Interviewer: A phenylalanine sits on a loop at the centre of this site. The target is a cyanobacterial Type I restriction enzyme R protein N-terminal domain-containing protein: MEKISHPDIIVTSPDGEYLIIVEVKSNDVSKQRQYGMNQLERLMIEFGCSIGLLVAGERVIVLQDSFDDSHGSSIRVVGEAKLPNYLLPPADEQWQGNPYLEFESQVQRWLEKLKLQTSTDSLPDDLRNLFGGRIINLLRLGEIRAGGPRAWSKFVK

The starting minibinder has 64 residues: SNLTEEEKDYVEKRKTEKLFKKLKKAAKYVGDKEEYKKAFEKHKKLFKKYVDKDDIKEFLEIVN

Here is the predicted structure of the unmutated complex.
């Protein structure tokens, strides 16, 4: 394994605790989705974080620790929803072939916009229900930061 | 595995402490505290056995 886990995006509390870990993959191809899921679970365990978001292509998937056992193995998929259309490339626009920092940046800007909004009316119903008050409140409380762009294509530590 | 009783206790202690720390963090920053009170009650014996009582007091102040 060449890559050491650093989150793509993190939401931190005022005292520096990780509140949400976000992993971003440019597509929802089965292999990339599974790799992203495994990576996100490991990060959640490593940093003691009970909420994770996997953003993969057109979908966002929420992972949450249910606290059902003492081992951290109670991280489960809560659900998934389609991303808002404005985060997807227009039908005639291309961003394939680029490093996927552009999509990661768009996801971060989207989360920052959600943090600043006083309501969630702009979200599609299924995504609003998936995020509920919990994720939105954590975005509003926390600071959203990039975690991974510092040359993480290689083994670190 | 062939863990001694002492090793089993140490492993359980560490896992219980990590679970409590994660639970306390969630309770501190999330508005719906009833979910976290229920999780605490589910593991109450383990938490009382392995977690510092001052930390438990702080958690209870957060969720109550």
């Amino acid at each position: 394994m060449e890559k050491i886990s650093h989150p793509d995006i993190i939401v931190t509390s005022p005292d520096g605790e990780y509140l949400i870990i976000v992993e971003v993959k440019s597509n929802d191809v089965s292999k990339q989705r599974q790799y992203g899921m495994n990576q996100l679970e490991r990060l959640m365990i490593e940093f003691g974080c009970s909420i994770g978001l996997l953003v993969a292509g057109e979908r966002v998937i929420v992972l949450q620790d249910s606290f059902d056992d003492s081992h951290g193995s109670s991280i489960r998929v809560v659900g998934e929803a389609k991303l808002p259309n404005y985060l997807l490339p227009p039908a005639d626009e291309q961003w394939q072939g680029n490093p996927y920092l552009e999509f990661e940046s768009q996801v971060q800007r989207w989360l920052e916009k959600l943090k600043l909004q006083t309501s969630t009316d702009s979200l599609p119903d299924d995504l609003r229900n998936l995020f509920g008050g919990r994720i939105i409140n954590l975005l509003r409380l926390g600071e959203i930061r990039a975690g991974g762009p510092r040359a993480w294509s290689k083994f670190v530590k | 595995s062939n863990l001694t009783e002492e090793e089993k206790d140490y492993v359980e202690k560490r896992k219980t402490e990590k679970l409590f720390k994660k639970l306390k963090k969630a309770a501190k920053y999330v508005g719906d505290k009833e979910e976290y009170k229920k999780a605490f009650e589910k593991h109450k014996k383990l938490f009382k056995k392995y977690v510092d009582k001052d930390d438990i007091k702080e958690f209870l102040e957060i969720v109550n």

How do they meet?

Designer: Two binder helices gather around that phenylalanine, the target's F67. Every structure and effect on binding described here is computed, with nothing measured. Each design is compared with the best so far, the reference.

Interviewer: What comes of K15R with K28D?

Designer: That design is far less likely to bind, by the model. In the reference's first helix, K15 rests against target H71 and K28 forms a salt bridge with target D15. The variant has no reliable placement. Aspartate may repel D15, but neither change is isolated.

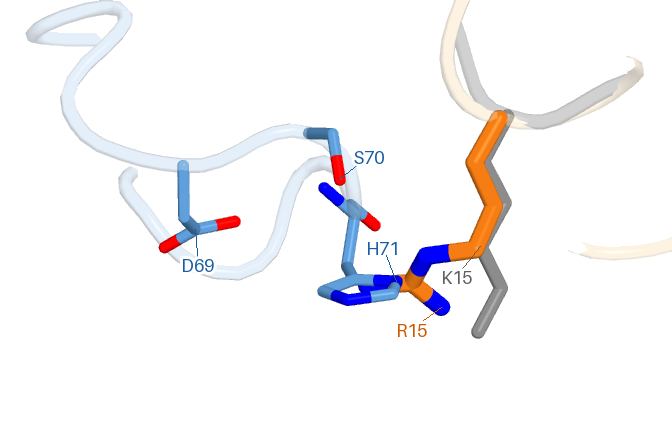
K15R overlaid on the reference pose, with the old side chain gray, the new one orange, and target D69, S70 and H71 blue. Each close-up shows one of several predicted models, with close polar atoms joined by dashes; only those that persist from model to model count as bonds in the text.

Interviewer: And K25R?

Designer: It performs about the same in silico, so the reference stays. Either positive side chain reaches from the first helix to pair with target E17 and hydrogen-bond to the target backbone at F47 and G48.

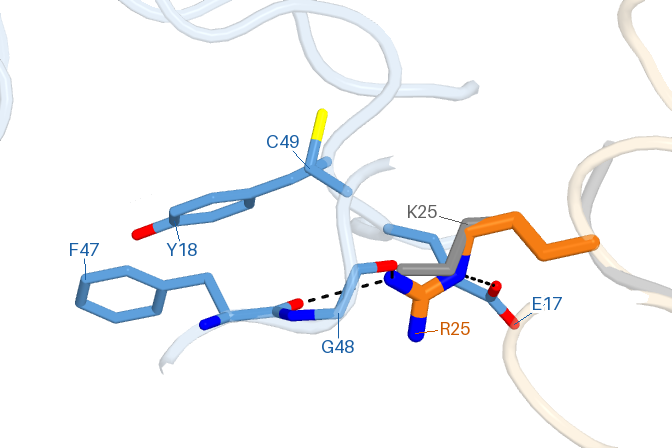
K25R beside target E17, F47 and G48.

Interviewer: What about L23D with E35L?

Designer: This is expected to be a much weaker binder, and its position is uncertain. The changes put a charge where leucine covered target F67 and remove the second helix's salt bridge to target R134. Either could be costly.

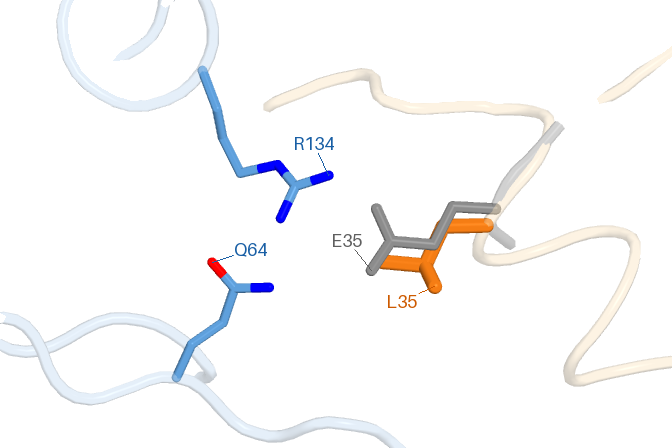
E35L overlaid on the reference pose, near target Q64 and R134.

Interviewer: How does D9E fare?

Designer: It is about as likely to bind, by the model, and is not kept. Neither acid makes lasting contact from this first-helix position, though binder A39 now meets target F67.

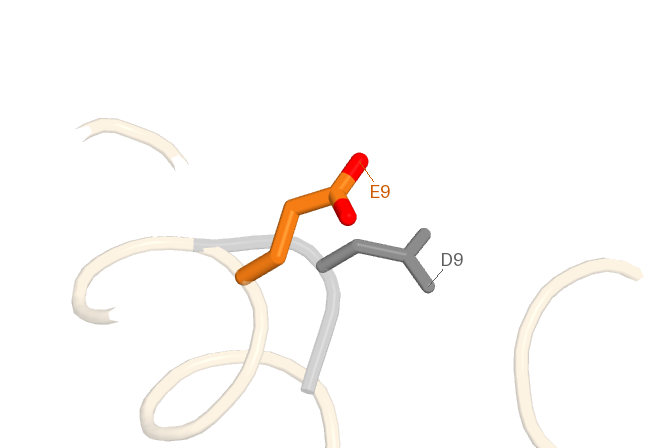
D9E, with no target residue near enough to draw.

Interviewer: And L19F with E35M?

Designer: They match the reference in silico and are set aside. In the first helix, phenylalanine keeps leucine's contacts with target F67 and S70 and adds D69. Methionine loses the bridge to target R134 and only grazes Q64 and D65. The effects could be small or could cancel.

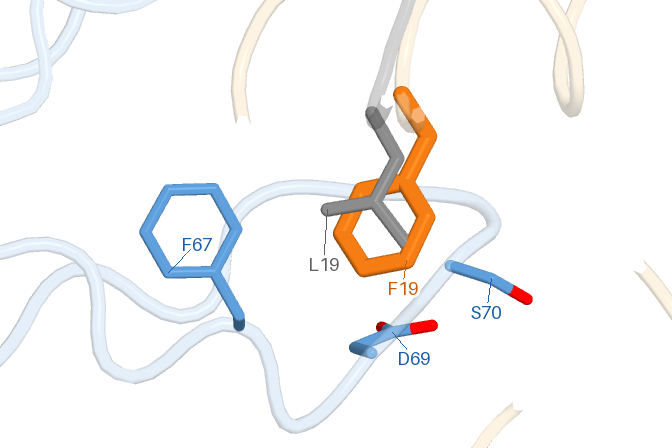
L19F beside target F67, D69 and S70.

Interviewer: What do K15L and K25Y do?

Designer: The design underperforms in silico, with no dependable pose. The original lysines met target H71 and E17, respectively. Tyrosine cannot supply the charge that suited E17, a plausible cost, though K15L may contribute.

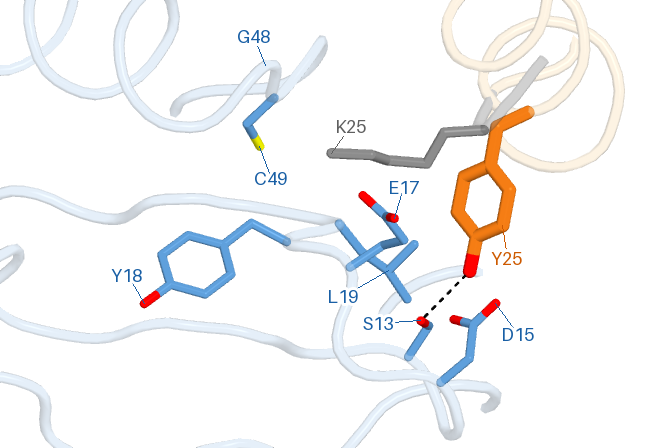
K25Y near target E17, Y18 and G48.

Interviewer: And L19M alone?

Designer: It is expected to bind about as strongly, so leucine stays. Flexible methionine still lies against target F67 and S70 and also reaches D69, while binder A39 meets F67. The added contact brings no evident benefit.

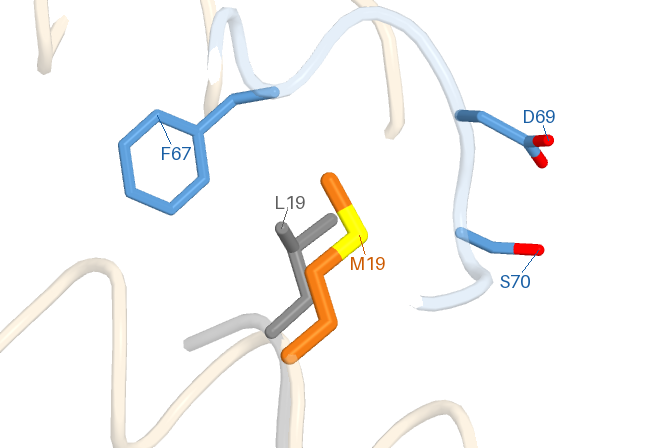
L19M beside target F67, D69 and S70.

Interviewer: What happens with Y29E?

Designer: By the model, binding becomes far less likely. At the end of the first helix, tyrosine nestles against the target's S13, L19 and L141 and hydrogen-bonds to its D15. Glutamate yields no settled pose, perhaps because it removes the ring and brings negative charge toward D15.

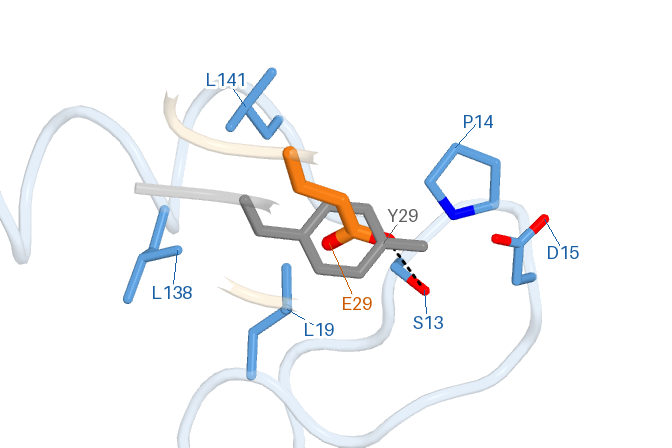
Y29E among target S13, D15, L19 and L141.

Interviewer: How about K25Y with K28N?

Designer: That pair underperforms heavily in silico and cannot be placed with confidence. Both lysines paired with target acids, E17 and D15, and both replacements are neutral. Lost charge pairing is a likely cause, though the shares are unknown.

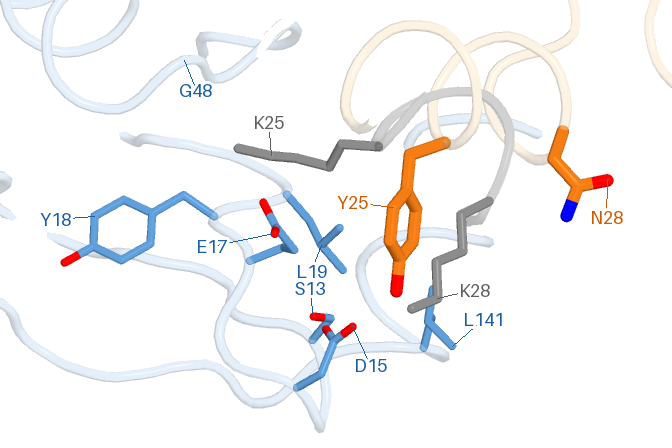
K25Y and K28N near target D15, E17 and G48.

Interviewer: And Y29I?

Designer: It is expected to be a much weaker binder, again without a trustworthy pose. Isoleucine is hydrophobic but lacks tyrosine's flat ring and its hydroxyl for target D15. Taken with Y29E, this suggests the spot favors shape and hydrogen bonding together.

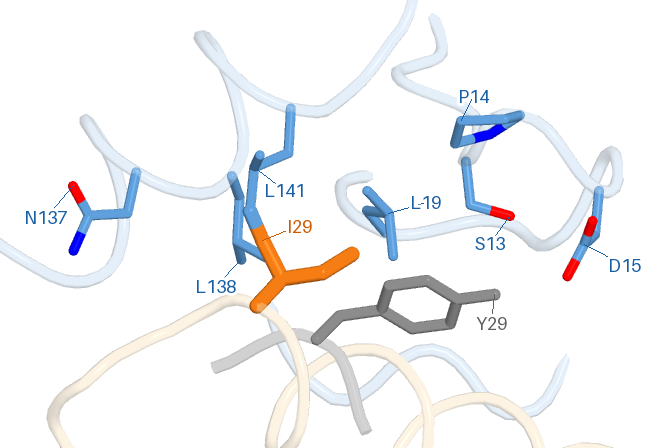
Y29I among target D15, L19, L138 and L141.

Interviewer: What of A26I with H43F?

Designer: This design outperforms in silico and becomes the reference. In the first helix, isoleucine offers target F67 more nonpolar surface than alanine. In the second, phenylalanine trades histidine's hydrogen bond to the F67 backbone for packing along target F67, D68, D69 and S70. Binder Y29 also reaches target P14, and binder A39 meets F67. Fuller packing may explain the gain, but neither change earns sole credit.

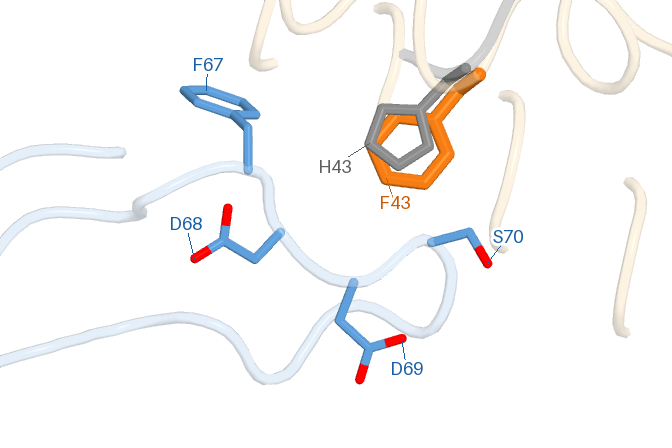
H43F along target F67, D68, D69 and S70.

Interviewer: What does L19G do?

Designer: The design is more likely to bind, by the model, so glycine carries forward. Leucine pressed on target F67 and S70, whereas glycine only brushes that loop. Binder Y29 loses target P14, but binder E12 gains a hydrogen bond to target H71, and binder K22 reaches target C49 and the G72 backbone. Removing the side chain may let the helix settle closer.

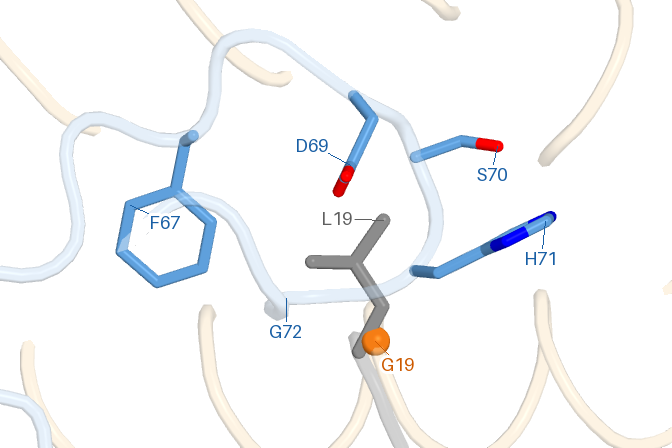
L19G facing target F67, S70, H71 and G72.

Interviewer: And A39F?

Designer: It underperforms by a wide margin in silico. Both residues touch target F67 from the second helix, so the contacts do not explain the drop. The larger ring may simply crowd the loop.

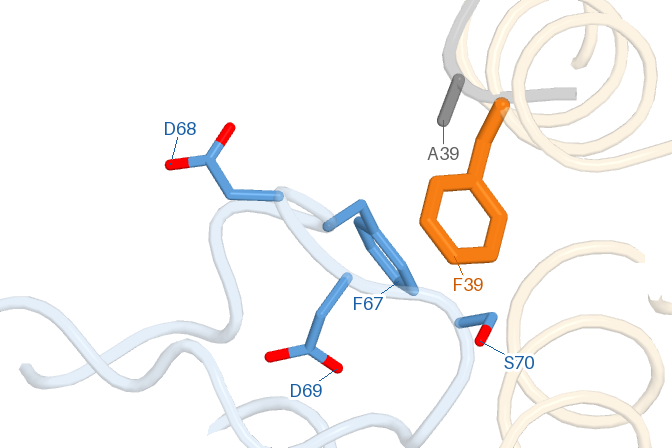
A39F beside target F67, D68, D69 and S70.

Interviewer: How do L23V and I26H fare?

Designer: Together they are expected to give a weaker binder. Valine retains contact with target F67. Histidine gives up F67 while adding a hydrogen bond to target S50, and binder Y36 loses its bond to target R134. Thinner nonpolar cover on F67 is a possible cause, through either change.

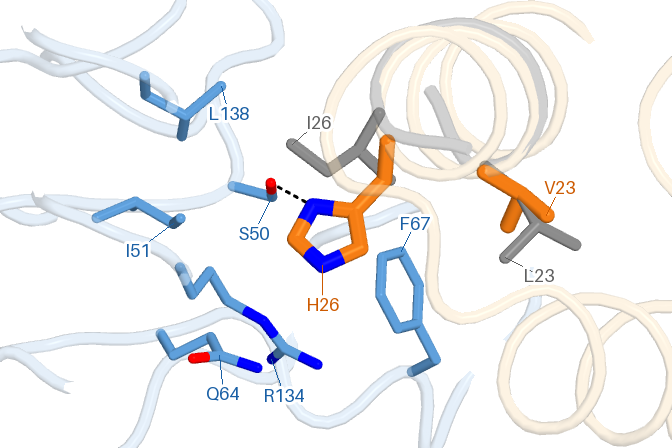
I26H and L23V near target S50, F67 and R134.

Interviewer: What about N2E with L46I?

Designer: This is expected to be a stronger binder, and both changes join the reference. Position 2, in a loop, has no stable contact before or after. In the second helix, isoleucine sits against target S70, which leucine only skimmed, and binder E12 adds packing against target H71. A snugger fit is plausible, but N2E could also matter.

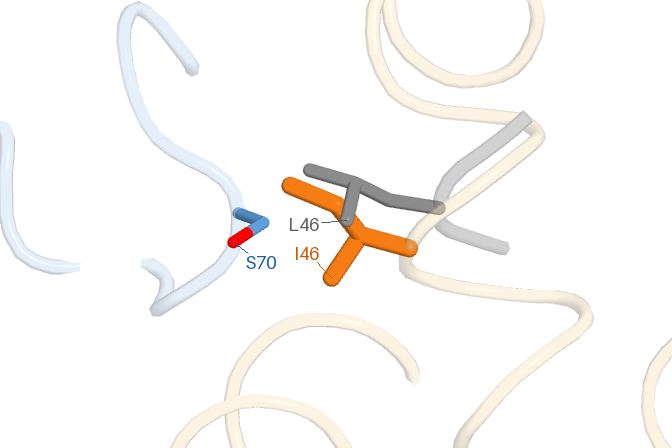
L46I beside target S70.

Interviewer: And K18Y with K22R?

Designer: By the model, that design is much less likely to bind. In the first helix, tyrosine keeps the backbone hydrogen bond to target I45 but loses the packing there. Arginine still pairs with target D65 and adds backbone bonds to M44 and C49, yet no longer lies against C49, S50, D65 or F67. Extra hydrogen bonds apparently cannot offset the pair's lost packing.

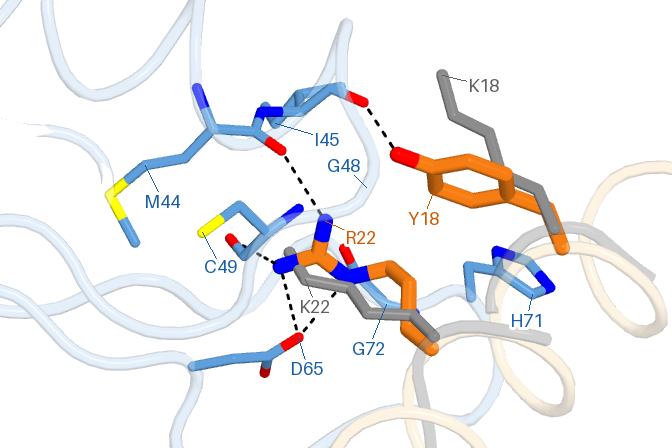
K22R and K18Y near target M44, I45, C49, D65 and G72.

Interviewer: What follows from K15H?

Designer: It runs about level in silico, and lysine stays. Histidine leans on target H71 as lysine did, suggesting that this contact does not depend on a full positive charge.

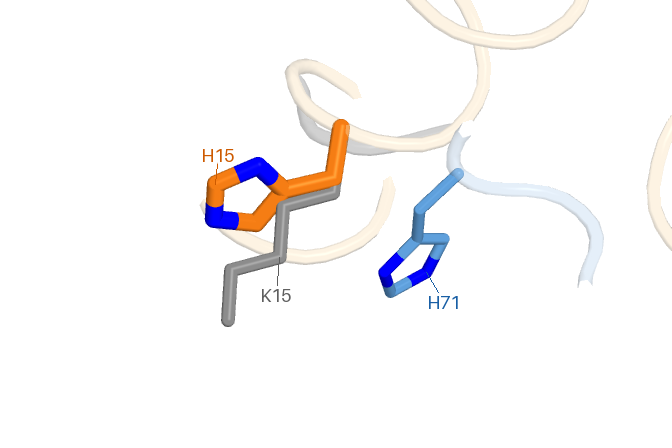
K15H beside target H71.

Interviewer: How about G19E with F43H?

Designer: The pair underperforms sharply in silico. Glutamate meets target F67 and S70 but brings its charge near target D65. Histidine bonds to the target's F67 and D68 backbone while losing packing on D68. Binder Y29 regains target P14, but binder K22 loses its bond to target G72 and its packing on C49 and D65. Bulk, repulsion and the ring swap could all contribute.

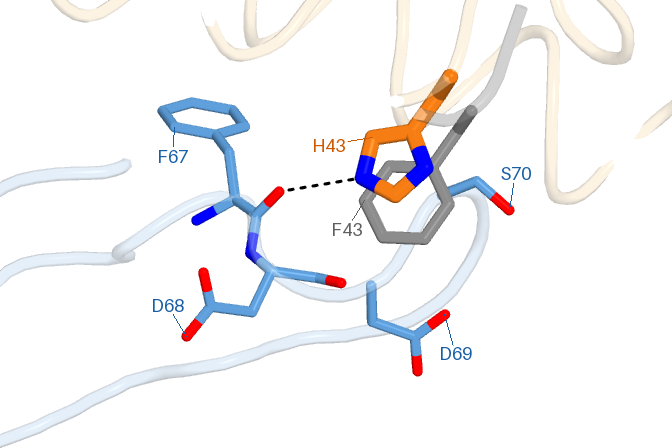
F43H along target F67, D68, D69 and S70.

Interviewer: And G19L?

Designer: It is expected to be a far weaker binder, so glycine stays. Leucine again contacts target F67 and S70, and binder F43 gains F67. However, the E12 and K22 contacts that the binder acquired with glycine disappear, supporting the idea that bulk here holds neighbours away from the target.

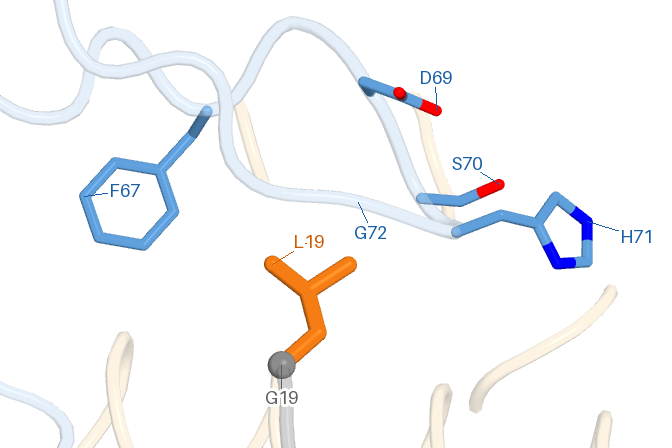
G19L facing target F67, S70, H71 and G72.

Interviewer: Which design is best overall?

Designer: The one carrying N2E, L19G, A26I, H43F and L46I. It far outperforms the start in silico, with a confidently predicted interface: SELTEEEKDYVEKRKTEKGFKKLKKIAKYVGDKEEYKKAFEKFKKIFKKYVDKDDIKEFLEIVN

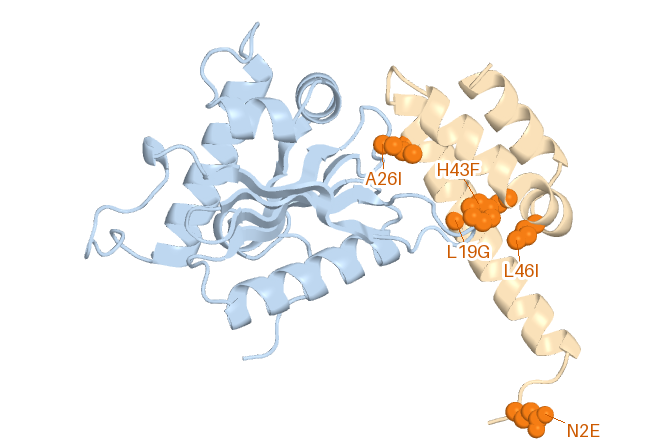
The final complex, with the target pale blue, the binder pale orange, and side chains that differ from the start as orange spheres.

Interviewer: What does this target want from a binder?

Designer: The predictions favor nonpolar cover around target F67, supplied by binder L23, I26, Y36 and a small A39, with binder F43 and I46 along the adjoining target loop. They favor glycine at binder position 19, apparently letting E12 and K22 reach their partners, and tyrosine at 29 for both packing and hydrogen bonding.

Positive side chains at binder positions 22, 25, 28 and 42 complement target D65, E17, D15 and D68, respectively. Arginine serves as well as lysine at 25, while lysine is the safer choice at 22. The predictions argue against bulk at 19 or 39 and against replacing Y29. Less certainly, since those changes come in pairs, they also discourage removing the charges at 25 and 28 or putting polar residues at 23 and 26.